A nanobody against a DUF1499 domain-containing protein

An arginine in a loop just ahead of a helix stands out at this site, offering a binder a positive charge, a long flank and backbone for hydrogen bonding. It belongs to the target, a DUF1499 domain-containing protein from a Planctomycetota bacterium. None of the binders here has been made or tested, and all structures and outcomes are computed.

The target sequence is: MGSFETSDQNSDRAHRPLRIATRKEHIYREALELIECLAGWKLVSQEKDKGLIQCEKAGGVFGGKAEILVRVEGSDEHPTTEVNVRCTSSGGLFSRDRAIVAEFMTPFIRRVV

The starting nanobody, numbered sequentially rather than by an antibody scheme, is: QVQLQESGGGLVQAGGSLRLSCAASGTTFGLASMGWYRQAPGKQREWVAGIFRSGKTDYADFVKGRFTISRDNAKNTVFLQMNSLKPEDTAVYYCNRLEVYPNFDDIPWGKGTQVTVSS

Predicted structure:
């Protein structure tokens, strides 16, 4: 089982956490709206109070079903919202999981930055 | 480098109005999401309102319904219309981009513009 998650150790912007000085409710709504537009992505569940969005992307010839978790985390002390994305797949390649994370993060950066 | 200059503050009686301006230079203004922030003496800086590059806006609960953020991309300027002002709105007001990295405390803030609301 392979996985990739955004972290500060990555050099590519699409693979790092996104930090926006605004409240999490707006960012969460923007994330849901983007997910509706992503080809092959299915929304599985929402936990708004925890800032979680769970998605799937169907498997292909060279990889299993991908499970994607979008985490939208805020702080009341500092009005900053952080977005992280993790992709986990059975039999998946690290490079595929990383590419799936970028399928969300690249257009999301354009929406909110 | 983006350079930001806040203006439009002043002294006003409770119930009054002010319009703040944030002029930006050194960037393509229409490609950036922008926000207004404020800091009262002895308190932490807090987010007030944001305008995204999409044109969507959002507001802190304590100002919702009284403040309106807007932008004029031709003038590279973001505005904050402040109505029904209360003494609690007294603060220095700042503008900045909404994206922060690596963290909020490291961003360079301008001088801001003082808003003082008397009772």
């Amino acid at each position: 089982m392979g996985s990739f998650e955004t972290s500060d150790q990555n050099s590519d912007r699409a693979h790092r956490p996104l930090r926006i000085a605004t409240r999490k409710e707006h960012i969460y709504r923007e994330a849901l709206e983007l997910i509706e537009c992503l080809a092959g992505w299915k929304l599985v569940s929402q936990e708004k109070d925890k800032g979680l969005i769970q998605c799937e992307k169907a498997g292909g010839v060279f990889g299993g079903k991908a499970e994607i978790l979008v985490r939208v985390e805020g702080s009341d002390e500092h009005p900053t919202t952080e977005v992280n994305v993790r992709c986990t797949s059975s039999g998946g390649l690290f490079s595929r999981d990383r590419a799936i994370v970028a399928e969300f993060m690249t257009p999301f950066i354009r929406r909110v930055v | 480098q983006v350079q930001l200059q806040e203006s439009g503050g002043g002294l006003v009686q409770a119930g009054g109005s002010l319009r703040l301006s944030c002029a930006a230079s050194g960037t393509t203004f229409g490609l950036a999401s922008m926000g207004w922030y404020r800091q009262a003496p002895g308190k932490q800086r807090e987010w007030v309102a944001g305008i995204f590059r999409s044109g969507k806006t959002d507001y802190a609960d304590f100002v919702k319904g009284r403040f309106t953020i807007s932008r004029d991309n031709a003038k590279n300027t973001v505005f904050l219309q402040m109505n029904s002002l209360k003494p609690e709105d007294t603060a220095v007001y700042y503008c900045n981009r909404l994206e922060v990295y690596p963290n909020f405390d490291d961003i360079p803030w301008g001088k801001g513009t003082q808003v003082t609301v008397s009772s």

That arginine is target R23. It forms a salt bridge with binder D58, hydrogen-bonds to the backbone of binder Y59 and lies against binder W47. Binder Y37, F52 and R53 meet target A21, H26 and V113, respectively. Every replacement is in the nanobody, and each trial is compared with the working design, the best so far.

Trial 1, L31->I + N103->T, ranks lower. In CDR1, L31 only grazes target V113, and N103 in CDR3 has no stable contact. The variant cannot be placed confidently, and such sparse contacts do not explain why.

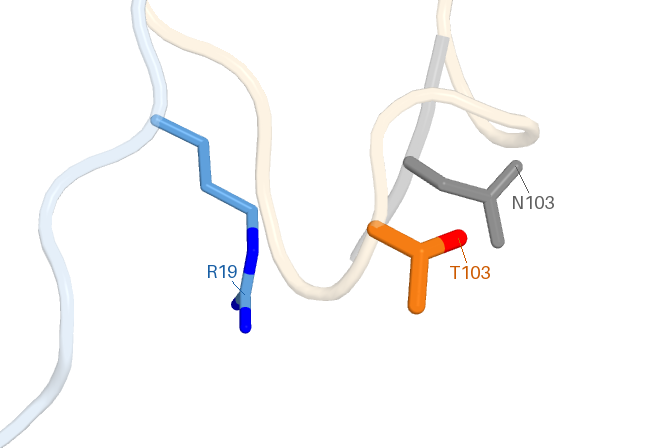
N103->T near target R19, with the old side chain gray, the new one orange and target residues blue. Throughout, dashed lines are the polar contacts of just the one model drawn; the text goes by what most predictions agree on, which may be fewer bonds.

Trial 2, D58->L + Y101->N, brings a large predicted loss, with no reliable pose. Leucine cannot keep the CDR2 salt bridge to target R23, which plausibly contributes, although Y101 in CDR3, lightly touching target R19, changes too.

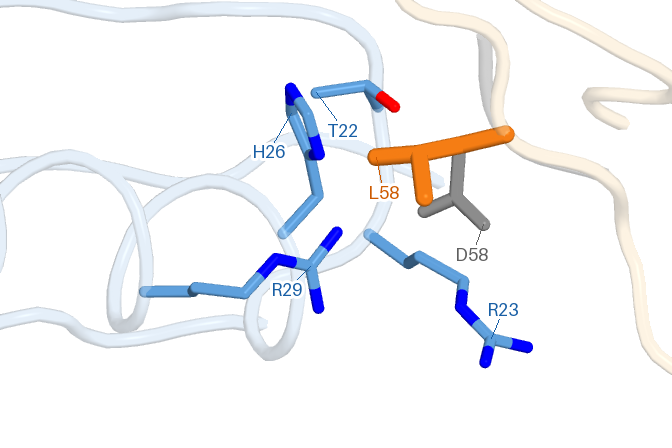
D58->L laid onto the earlier design's pose, with target T22, R23, H26 and R29.

In trial 3, V100->Q + F104->L, predicted binding is sharply reduced. These CDR3 residues only brush target R19 and T80, respectively. One becomes polar and the other loses its ring, but the variant's placement is too uncertain to show which matters.

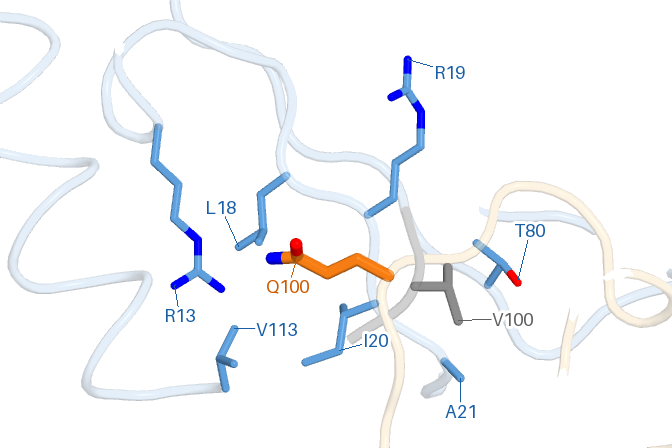
V100->Q among target R13, L18, R19, I20 and A21.

Trial 4, V100->L + F104->Y, ranks lower. Position 100 stays hydrophobic and position 104 aromatic, yet no dependable pose emerges. The added bulk may be awkward, though the faint original contacts offer little evidence.

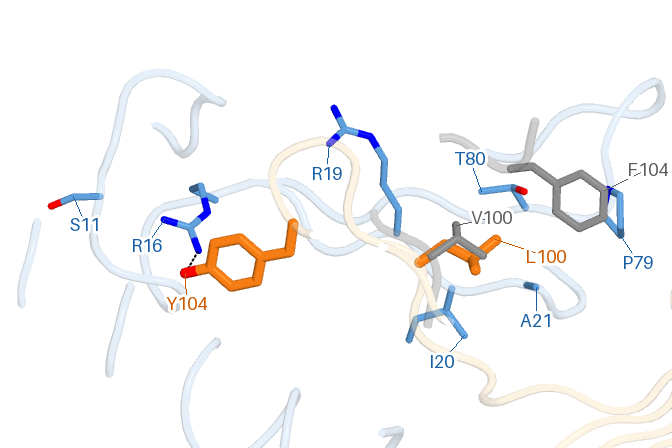
V100->L + F104->Y near target R19, A21, P79 and T80.

Trial 5, D58->R + L98->I, is predicted to be damaging and leaves the pose uncertain. A positive charge replaces the acidic partner of target R23, so repulsion is a reasonable suspect. The change at CDR3 L98, which skims target I20 and A21, may also contribute.

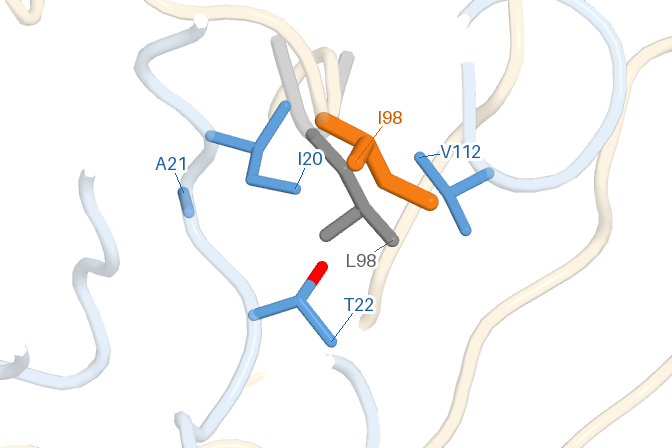
L98->I beside target I20, A21, T22 and V112.

With Y59->Q + F104->Y in trial 6, predicted binding is essentially unchanged. Q59 in CDR2 keeps the hydrogen bond to target R23, understandably, since it uses its backbone. Y104 lies against target H78, P79 and T80, while binder Y37 loses its bond to target A21. The tolerated tyrosine casts suspicion on V100->L in trial 4, but neither replacement is kept.

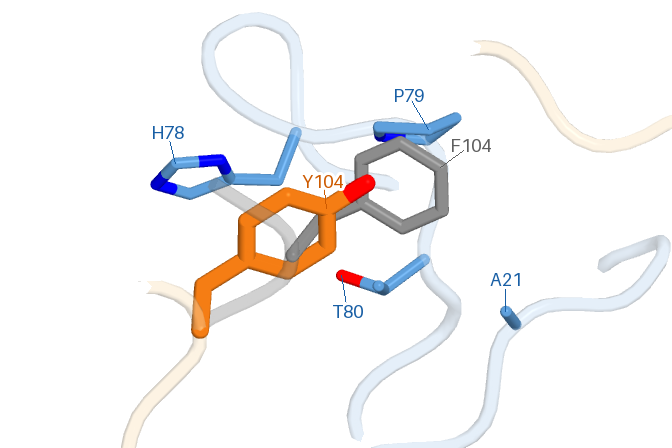
F104->Y with target A21, H78, P79 and T80.

Trial 7, L98->P + Y101->G, gives a predicted loss and no trustworthy pose. The original residues lightly touch the target stretch from R19 to A21. Proline restricts a backbone and glycine loosens it, so the pair may disturb the shape of CDR3.

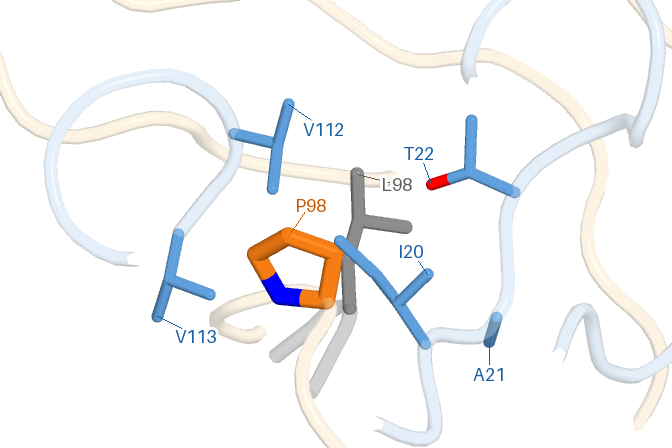
L98->P near target I20, A21, T22 and V113.

Trial 8, P102->R + N103->S, ranks higher. Where proline only grazed target R19, R102 hydrogen-bonds to it through its own backbone; position 103 still has no lasting contact. Binder V100 and F104 settle against target A21 and H78, respectively, while Y59 loses its bond to target R23. Removing proline may help CDR3 line up along the target strand, though neither replacement is tested alone. Both enter the working design.

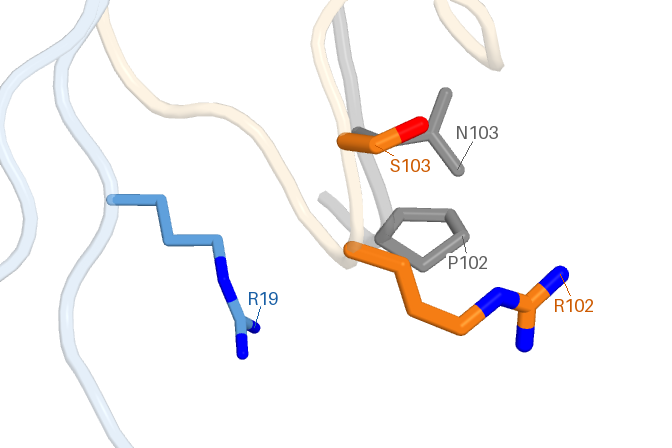
P102->R + N103->S beside target R19.

Trial 9, F29->S + L31->I, is predicted to be tolerated, ranking about level. Neither CDR1 position holds a contact before or after, which fits the lack of effect. The working design stays as it is.

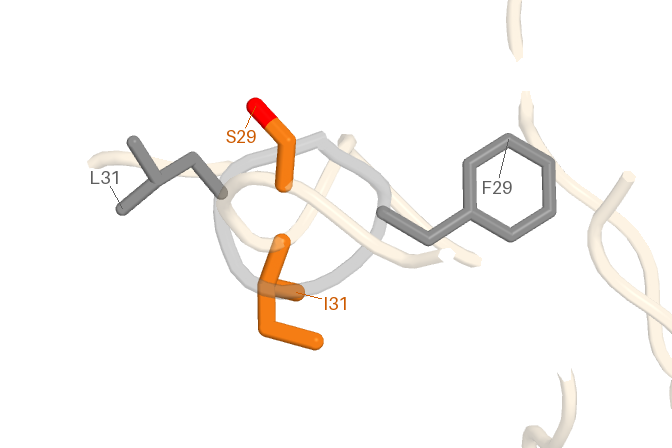
F29->S + L31->I, with no target residue close enough to be drawn.

For trial 10, S33->I + V100->D, the predicted loss is large. In the working design, CDR1 S33 hydrogen-bonds to the backbone of target V112, and V100 pairs backbones with target R19 while resting against R19 and A21. Isoleucine removes a hydroxyl and aspartate puts charge into a packed spot; either could explain why no convincing pose remains.

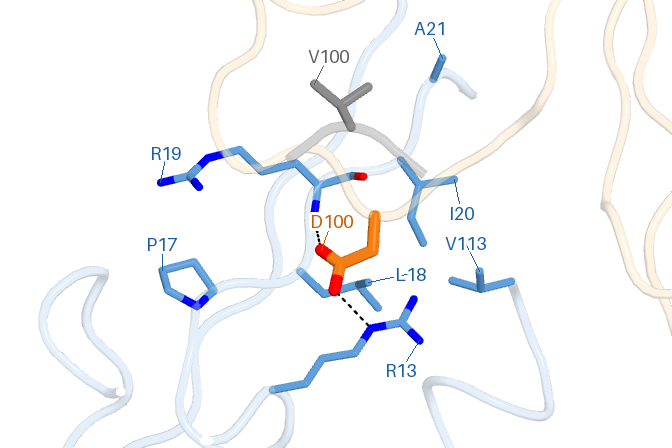
V100->D among target R13, L18, R19, I20 and A21.

In trial 11, D58->E + D105->E, predicted binding is greatly improved, and the pose shifts. E58 trades the salt bridge with target R23 for one with R29, and both hydrogen-bonds to and lies against target H26. In CDR3, position 105 gives up a faint touch on target H78. Framework residues Y37, Q44 and R45 gain contacts with target P79 and H78, while S33 loses its hold on target V112 and V113. Glutamate's extra reach at 58 is the likelier cause, though it is not isolated. The working design takes both replacements.

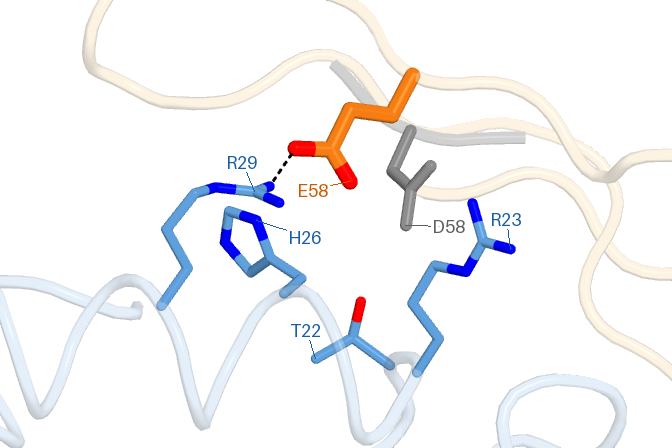
D58->E with target T22, R23, H26 and R29.

Trial 12, R53->K + F104->L, ranks far lower, without a credible pose. R53 in CDR2 hydrogen-bonds to the backbone of target V113, and F104 now rests on target R19, T80 and T81. Lysine keeps the charge and leucine the hydrophobicity, so the shape of one or both original side chains probably matters.

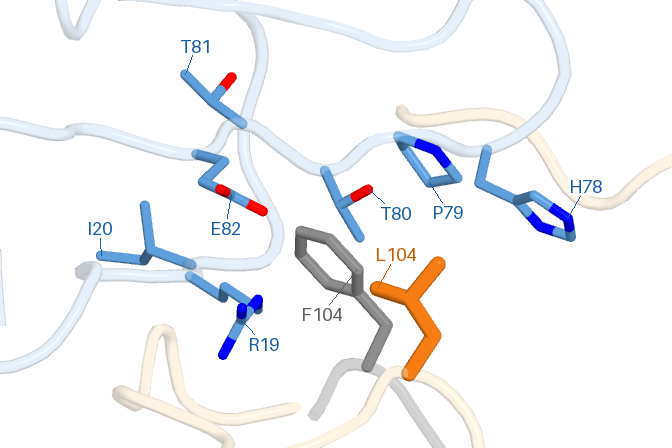
F104->L near target R19, P79, T80 and T81.

Trial 13, Y101->A + R102->D, is predicted to be severely damaging. Both original residues bond to target R19 through their backbones, and R102 also bonds to the backbone of target D8 and lies against R16. Aspartate might seem a better neighbor for R16, but it is short and cannot donate the bond to D8. With the tyrosine ring also gone and the pose unresolved, the cause stays open.

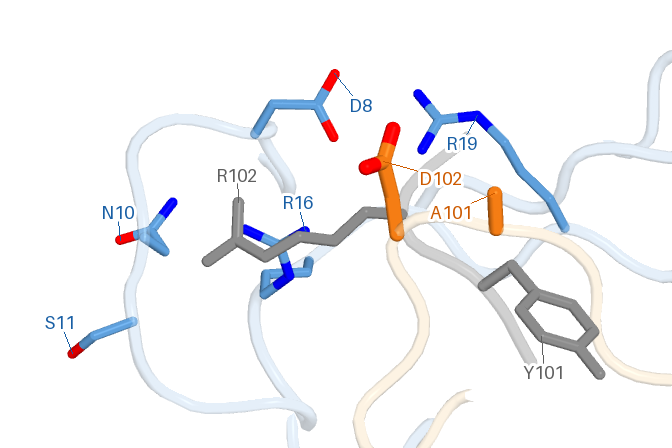
Y101->A + R102->D near target D8, R16 and R19.

Trial 14, R53->Q + R102->K, also yields a large predicted loss. The arginines bond to the target backbone at V113 and D8, respectively, and the variant has no reliable placement. Their broad guanidinium groups may offer hydrogen-bond geometry that glutamine and lysine cannot match.

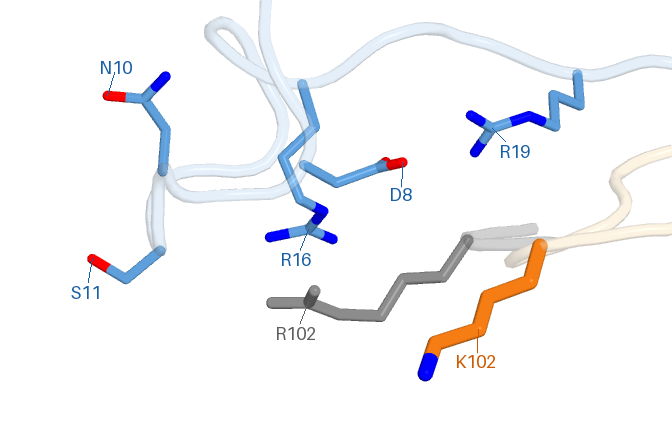
R102->K near target D8, N10, R16 and R19.

Trial 15, S33->T + E58->D, ranks much lower. T33 bonds to the backbone of target V112 and V113, which serine only grazed. D58 forms salt bridges with target R23 and R29 and keeps the bond to H26, but no longer packs against it. Framework Q44, R45 and W47 lose their contacts with target H78 and E77, and binder K56 gains a salt bridge to target E30 while nearing the like-charged R111. This partly mirrors trial 11, suggesting that the pose accompanying glutamate matters more than extra salt bridges, although T33 may share responsibility.

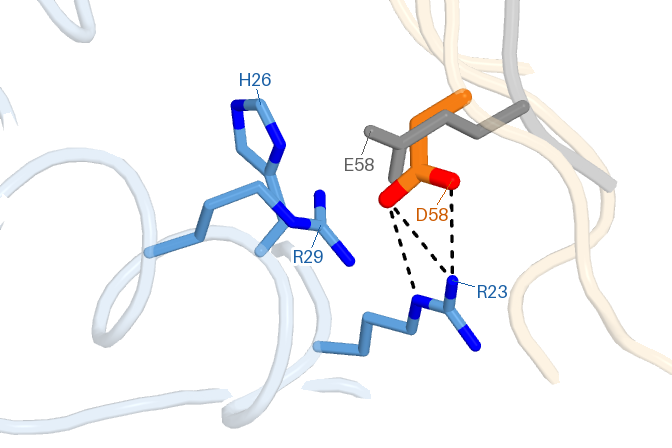
E58->D with target R23, H26 and R29.

With F104->I + I107->M in trial 16, predicted binding is reduced. Phenylalanine's packing on target R19, T80 and T81 shrinks to a light touch on T80, and CDR3 position 107 loses its slight contact with target A21. S33 regains contacts, but Y37 and R45 lose some. Isoleucine probably cannot cover the surface that the ring did.

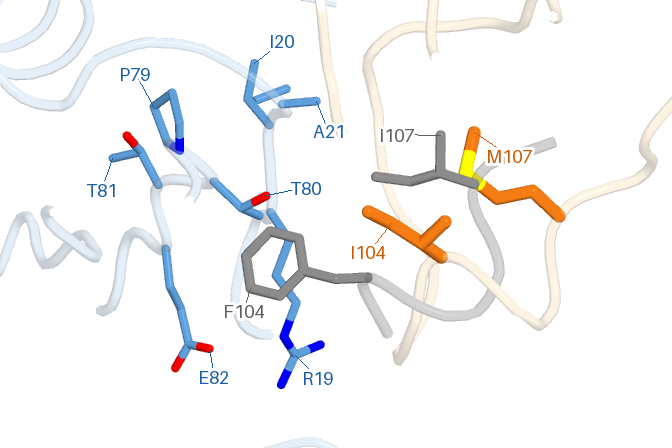
F104->I + I107->M near target R19, A21, T80 and T81.

The best design overall comes from trial 11 and carries D58->E + P102->R + N103->S + D105->E. It ranks far higher than the start, with a confidently predicted interface.

Its sequence is: QVQLQESGGGLVQAGGSLRLSCAASGTTFGLASMGWYRQAPGKQREWVAGIFRSGKTEYADFVKGRFTISRDNAKNTVFLQMNSLKPEDTAVYYCNRLEVYRSFEDIPWGKGTQVTVSS

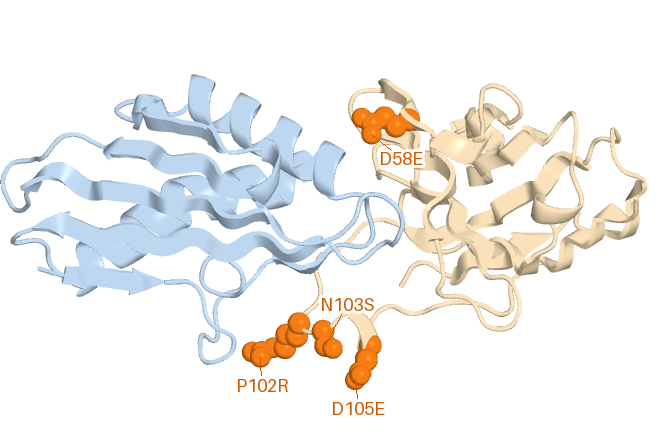
The final complex, with the target pale blue, the binder pale orange and side chains that differ from the start as orange spheres.

For this target, the predictions favor a CDR3 running along the strand at R19, bonded through the backbones of binder positions 101 and 102. Around that pairing they favor a compact valine at 100 against target R13, L18 and I109, arginine at 102 reaching target D8, and an aromatic ring at 104 over target T80 and T81. In CDR2 they favor glutamate at 58 for target H26 and R29, and arginine at 53 for target V113. Binder F52 on target H26, E99 paired with target R13, and the framework contacts with target A21, R23 and E77 to P79 complete the modelled interface, though those binder residues are never varied.

Binder positions 29, 31 and 59 appear more permissive. The predictions disfavor a shorter, hydrophobic or positive residue at 58, proline at 98 or 102, a larger or polar residue at 100, an aliphatic one at 104, and substitutes for either arginine. Because every trial changes two positions, these preferences remain inferences.